The target was N(4)-acetylcytidine amidohydrolase from Pseudomonadota. Its site combined a protruding tyrosine and phenylalanine, a hydrophobic helix face and a scattering of charged side chains. The binder was a nanobody. All structures and binding outcomes here were estimated by computation, and none was measured.

Target sequence: MQPNEITFYQRFEADILAGRKTITIRDKSESHFKAGDILRVGRFEDNQYFCTIEVLSVSPITLDELTEQHAKQENMGLDKLKEVIKTIYPNEHESWIINFKLIG

Starting nanobody: EVQLQASGGGLVQAGGSLRLSCAASRSFKYVDAMGWYRQAPGKQRELVASISSDGKTYYPDSVKGRFAISRDNAENTVYLQMNSLKPEDTAVYYCNTGYGSIAQFWGQGTQVTVSS

Numbering runs sequentially along each chain rather than by an antibody scheme. Initially, CDR1 reached target Y9, R11, F44 and the helix around E83, while CDR2 met target E45 and D46. CDR3 ran between target Y9, the I25 to D27 segment and I88. Each variant was made from the best design so far, called the parent.

The first substitution, A33G, removed a CDR1 methyl group that rested against target Y9 and F44. In silico, affinity declined relative to the parent. G33 formed a backbone hydrogen bond to target Y9 but lost the packing, suggesting that even this small side chain filled useful space.

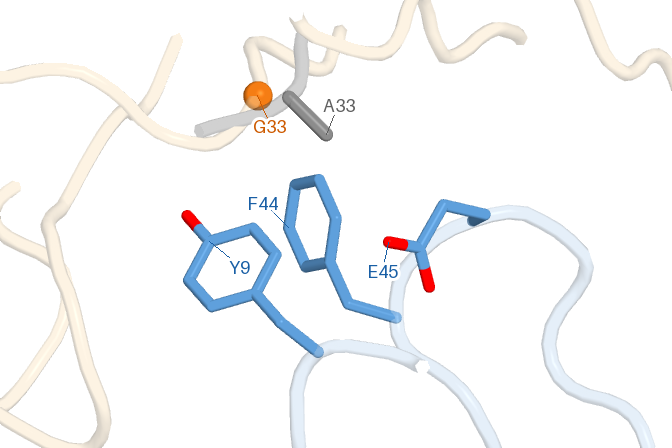
A33G beside target Y9, F44 and E45, with the old side chain gray, the new residue orange and target residues blue. Each close-up shows one of several predicted models, with close polar atoms joined by dashes; the text follows the consensus of the predictions, so the two can differ.

Y58I and Y99D replaced a CDR2 tyrosine lying against target D46 and a CDR3 tyrosine that touched target I88 and hydrogen-bonded through its backbone to Y9. The predicted consequence was a loss of binding. I58 reached target E45 and D46, while D99 only grazed Y9 and F12. Losing the ring beside the helix may have mattered, though neither change was tested alone.

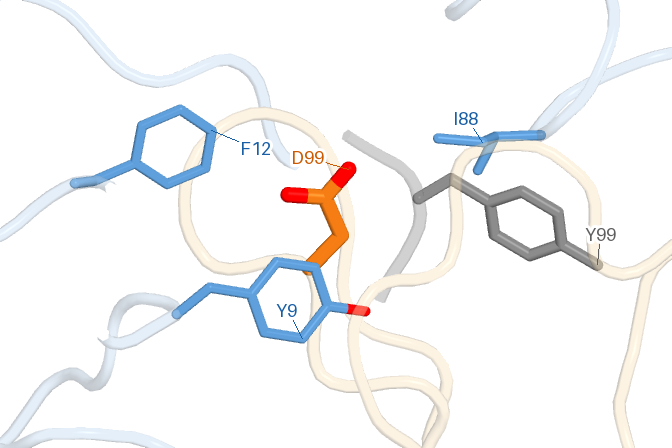
Y99D near target Y9, F12 and I88, with the old binder laid onto the new pose.

The next variant combined D32Y, G100T and S101R. Binder D32 had touched target Y9 and formed a salt bridge with R11. In CDR3, G100 had brushed the target, and S101 had met target Y9 and bonded through its backbone to R26. The variant was predicted to be a far worse binder. No reliable pose emerged, so crowding and a lost charge pair were only possible explanations.

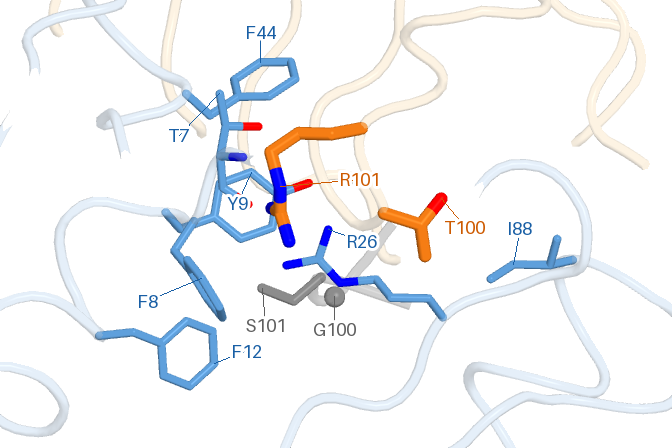
S101R and G100T near target Y9, F12 and R26, with the variant laid onto the parent's pose.

Y30S and S50K altered two separate patches. Y30 in CDR1 had lain across target K80, E83, V84 and T87, hydrogen-bonding to E83, while S50 in CDR2 had bonded to the backbone of target E45. The pair was predicted to reduce affinity sharply. The complex could not be modelled confidently, and either stripping the ring or lengthening the serine could have been responsible.

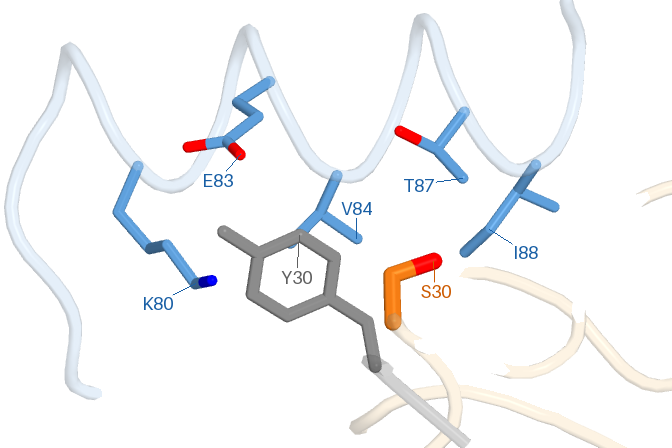
Y30S beside target K80, E83, V84 and T87.

G98N added a side chain where the CDR3 backbone hydrogen-bonded to target Y9. Computed affinity fell far below the parent's, and no dependable pose was found. Glycine fits tight spaces and adopts backbone angles that most residues resist, and this position probably needed one of those properties.

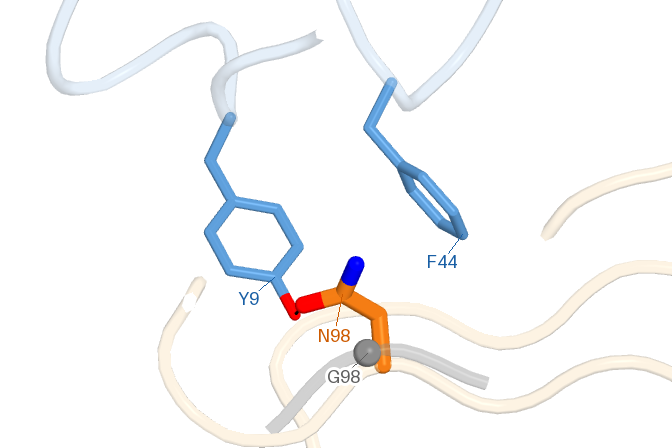
G98N beside target Y9 and F44.

M34A and G100P changed residues with only faint contacts, the first with target F44 and the second with target Y9, R11 and E74. The modelled result was a large loss of binding, with no convincing placement of the nanobody. Proline restricts the backbone and lacks an amide hydrogen, so it may have distorted CDR3, although its effect was not isolated.

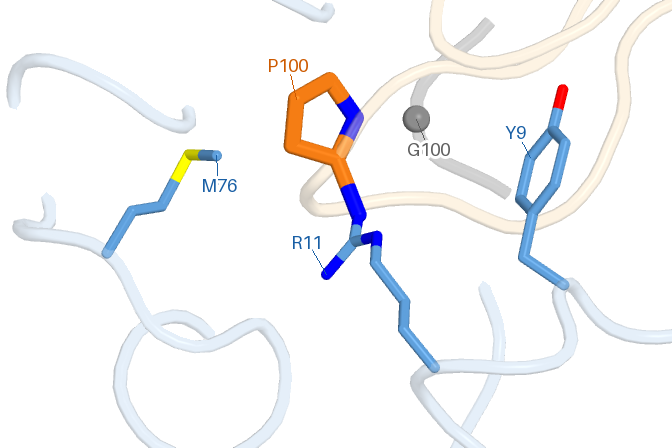
G100P near target Y9, R11 and M76.

A33G returned alongside S101D and I102V. Binder A33 had touched target Y9 and F44, S101 had met target Y9 and R26, and I102 had nestled among target I25, I85 and I88 while pairing backbones with D27. In the model, this looked like a worse binder. D101 formed salt bridges with target K21 and R26, but V102 lost target I25 and D27. Because A33G had been unfavorable alone, the result said little about its companions.

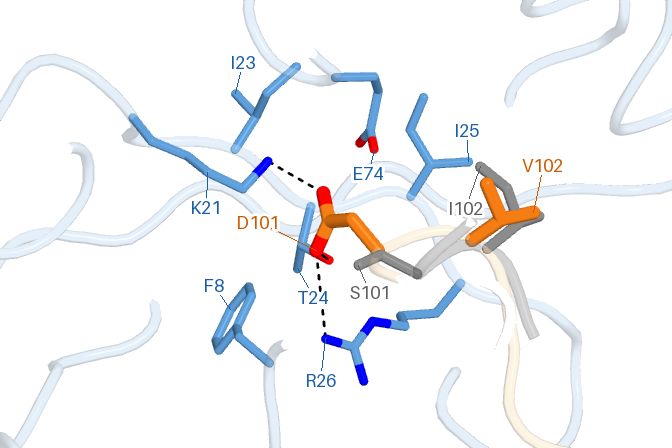
S101D and I102V near target K21, T24, I25, R26 and E74.

Q104F replaced a CDR3 glutamine that hydrogen-bonded to target T7 and touched F44. It was predicted to enhance affinity, and this variant became the parent. F104 gave up the hydrogen bond but lay against target T7, Y9 and F44. An aromatic ring apparently suited this aromatic neighborhood better than an amide, which must shed water to make its bonds.

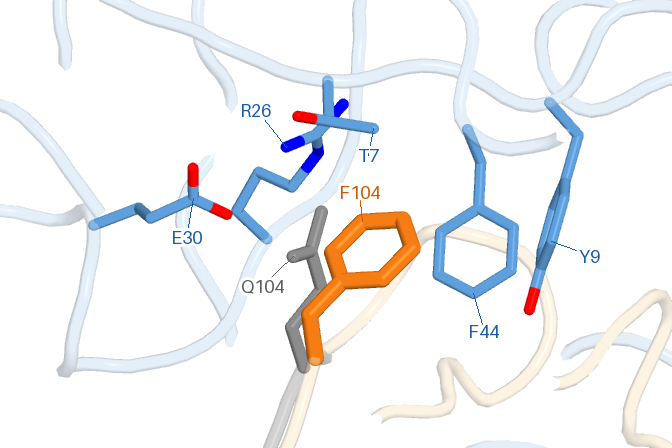
Q104F beside target T7, Y9, R26 and F44.

S101N was paired with the reversion F104Q. Binder S101 had hydrogen-bonded to target Y9 and R26, and F104 had covered target T7, Y9 and F44. In silico, affinity declined steeply. N101 bonded to the backbone of target T7 and Y9, while Q104 lost the ring's contact with Y9. The reversion presumably explained part of the drop, and the new polar contacts did not compensate.

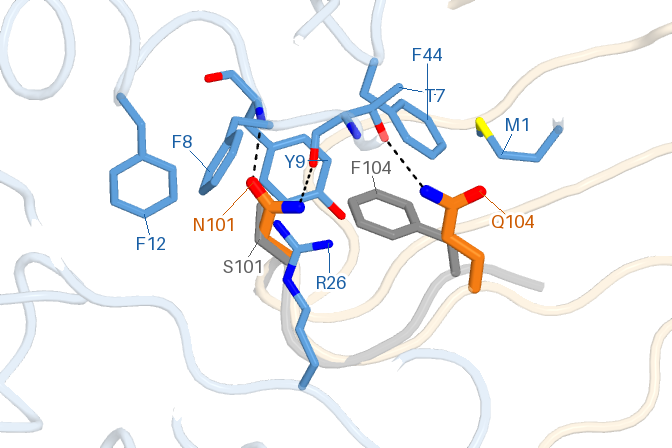
S101N and F104Q near target T7, F8, Y9, R26 and F44.

N96T and S101D changed a CDR3 asparagine resting on target F44 and the same serine between target Y9 and R26. The prediction was a gain in binding, and both were carried forward. T96 kept the contact with target F44, while D101 touched target F12 and formed a salt bridge with R26. That pairing plausibly outweighed repulsion from nearby target E74, though threonine may also have helped by favoring a strand conformation.

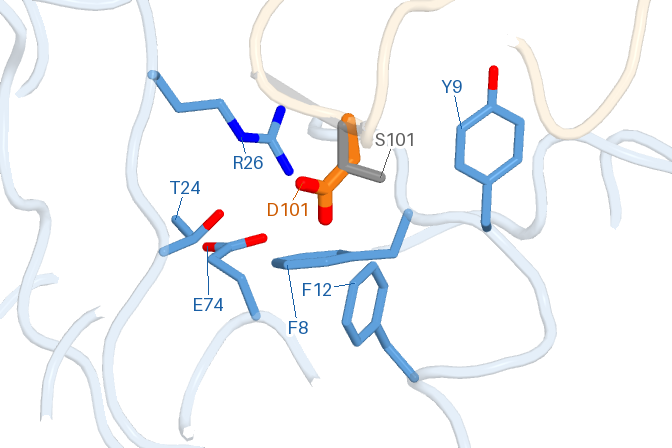
S101D among target Y9, F12, T24, R26 and E74.

G35M enlarged a glycine at the end of CDR1 that scarcely reached target F44. The variant was modelled as a much worse binder. M35 did pack against target F44, but binder A33 lost that contact and framework L47 left target D46 and N47. The added bulk seemed to wedge neighboring surfaces apart.

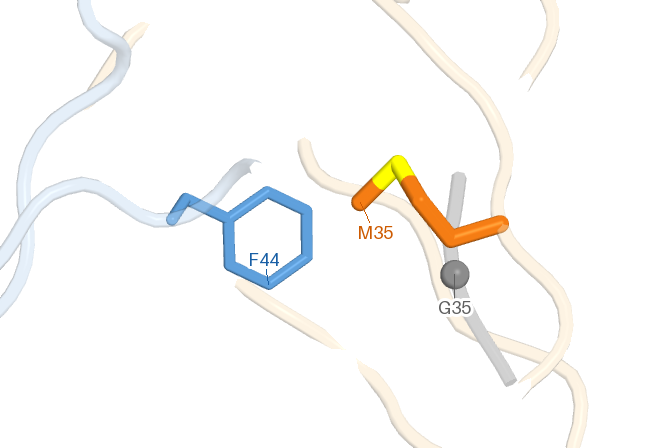
G35M beside target F44.

Y30L, D32E and I102K came together. Binder Y30 had gripped the helix around target E83, D32 had paired with target R11, and I102 had sat among target I25, I85 and I88. The combination was predicted to reduce affinity greatly. The pose shifted, and although E32 kept the salt bridge, L30 made no lasting contact. K102 paired with target E30, close to the like charge of target R26. A lysine was probably ill suited to the hydrophobic pocket, and losing the tyrosine may have added to the cost.

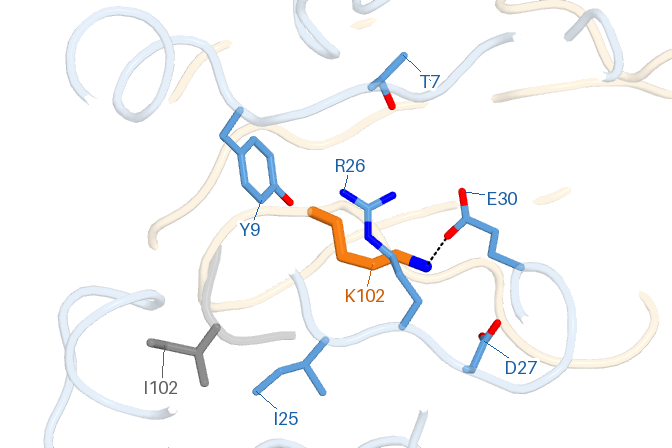
I102K near target I25, R26, D27 and E30, with the old binder laid onto the new pose.

Y99F and I102W modified the tyrosine against target T87 and I88 and the isoleucine in that same pocket. Computed affinity dropped far below the parent's. F99 retained target I88, and W102 reached further, to target E74, L81 and V84, while binder E1 lost a backbone bond to target I88. Tryptophan may have overfilled the pocket, though the missing hydroxyl at position 99 could not be excluded.

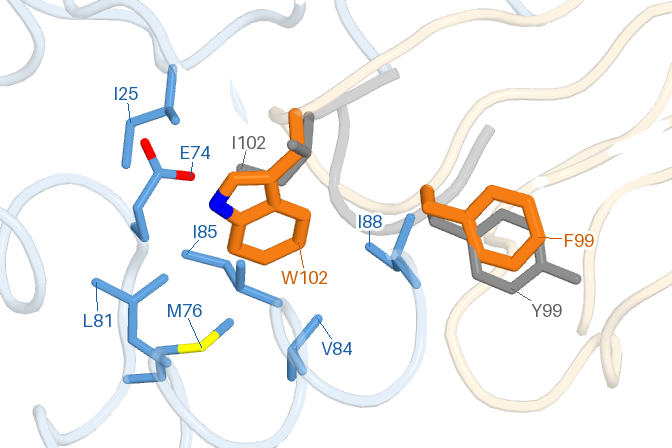
I102W and Y99F near target I25, L81, V84, I85 and I88.

D32F, A33P and Y58K replaced, respectively, the partner of target R11, the methyl against target Y9 and F44, and the ring on target D46. The expected consequence was a severe loss of binding. With no trustworthy pose, contacts could not explain it, although removing the charge or constraining CDR1 were both candidates.

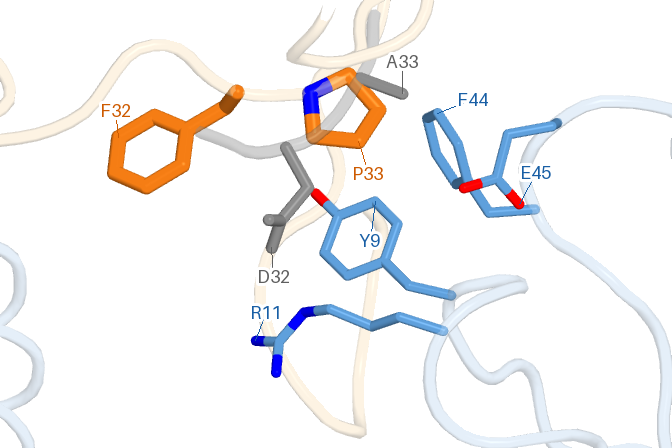
A33P and D32F near target Y9, R11 and F44, with the variant laid onto the parent's pose.

S50Y exchanged the serine that hydrogen-bonded to the backbone of target E45. In the model, this looked like a far worse binder. Y50 still touched target E45 but lacked the bond, and binder D101 lost its salt bridge with target R26. A short hydroxyl side chain probably allowed a close approach that the ring prevented.

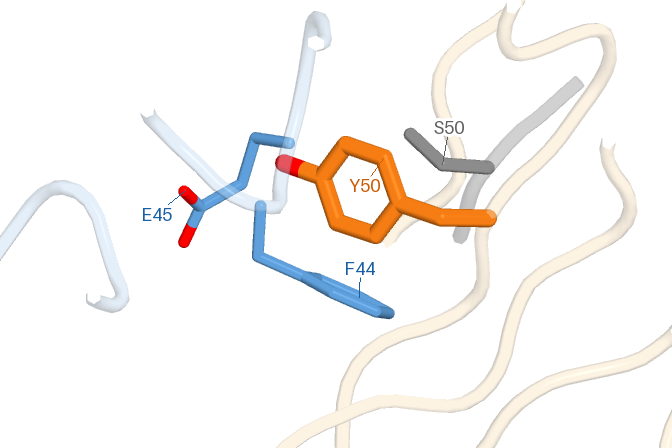
S50Y beside target F44 and E45.

Y30W and A103R enlarged the tyrosine on target K80, E83 and V84 and a CDR3 alanine against target D27. Together they were predicted to weaken binding substantially. W30 covered the helix without hydrogen-bonding to target E83, and R103 sat near the positive charge of target R26. Either the missing bond or the repulsion could have contributed.

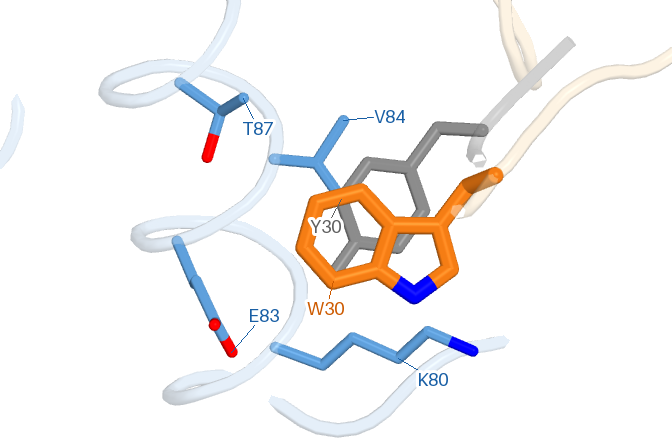
Y30W beside target K80, E83, V84 and T87.

A103I changed only the alanine against target D27. In silico, affinity declined markedly. I103 lay against target F8, Y9 and F44 instead, while binder E1 lost its bond to target I88 and binder R26 left target P90. The branched side chain apparently could not fit where alanine had, and rearranged the interface.

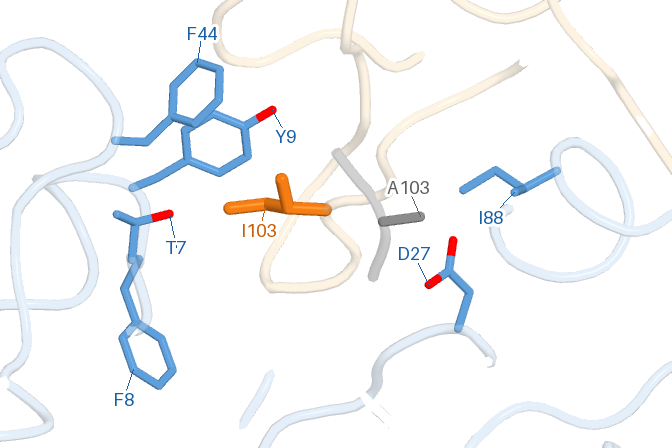
A103I near target F8, Y9, D27 and F44.

D32E, M34A and Y99W altered the aspartate on target Y9 and R11, the methionine skimming target F44, and the tyrosine on target T87 and I88. The computed result was a gain in binding, and all three were kept. E32 preserved the salt bridge, A34 remained peripheral, and W99 rested on target I88, while binder G100 gained a backbone hydrogen bond to target Y9. The loops may have settled more favorably, but no single substitution could be credited. D32E and M34A had each appeared in a poorly performing combination, which showed how little such a result says about its parts.

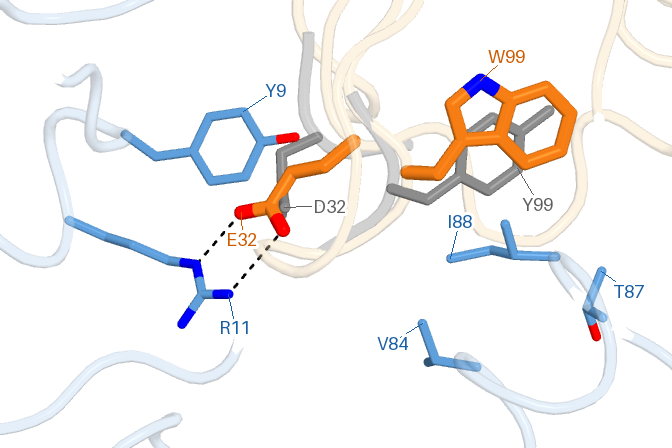
Y99W and D32E near target Y9, R11, T87 and I88.

That variant was the best overall and was predicted to bind far better than the starting nanobody, with a confidently modelled interface. It carried D32E, M34A, N96T, Y99W, S101D and Q104F.

Final nanobody: EVQLQASGGGLVQAGGSLRLSCAASRSFKYVEAAGWYRQAPGKQRELVASISSDGKTYYPDSVKGRFAISRDNAENTVYLQMNSLKPEDTAVYYCTTGWGDIAFFWGQGTQVTVSS

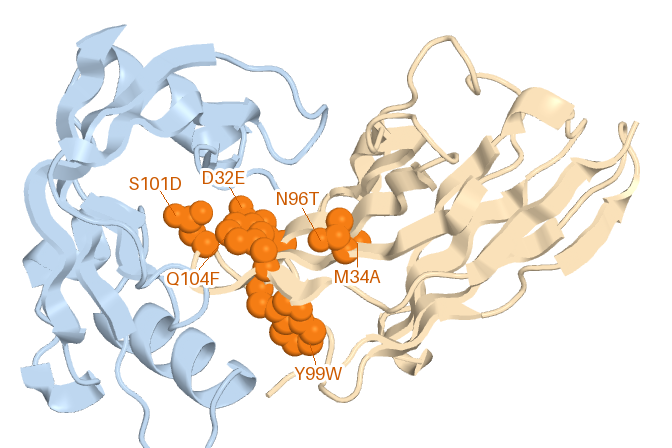
The final complex, with the target pale blue, the binder pale orange and side chains that differ from the start as orange spheres.

For this target, the predictions favored a CDR3 that covered both the aromatic patch and the helix. The clearest gain came from binder F104 against target Y9 and F44. Binder I102 fitted among target I25, I85 and I88, with W99 and F105 also resting on target I88. Acidic side chains at binder positions 32 and 101 answered target R11 and R26, although support for these, as for positions 99 and 102, came from combined changes. At the edges, binder Y30 supplied a ring and a hydrogen bond to target E83, K29 paired with that same glutamate, and S50 bonded to the backbone of target E45.

The predictions also favored keeping the binder's small residues: glycine at 35, 98 and probably 100, alanine at 33 and 103, and serine at 50. They argued against adding bulk at 35, 50, 98 or 103 and, less directly, against proline at 33 or 100, a charged or oversized residue at 102, and positive charge near target R26.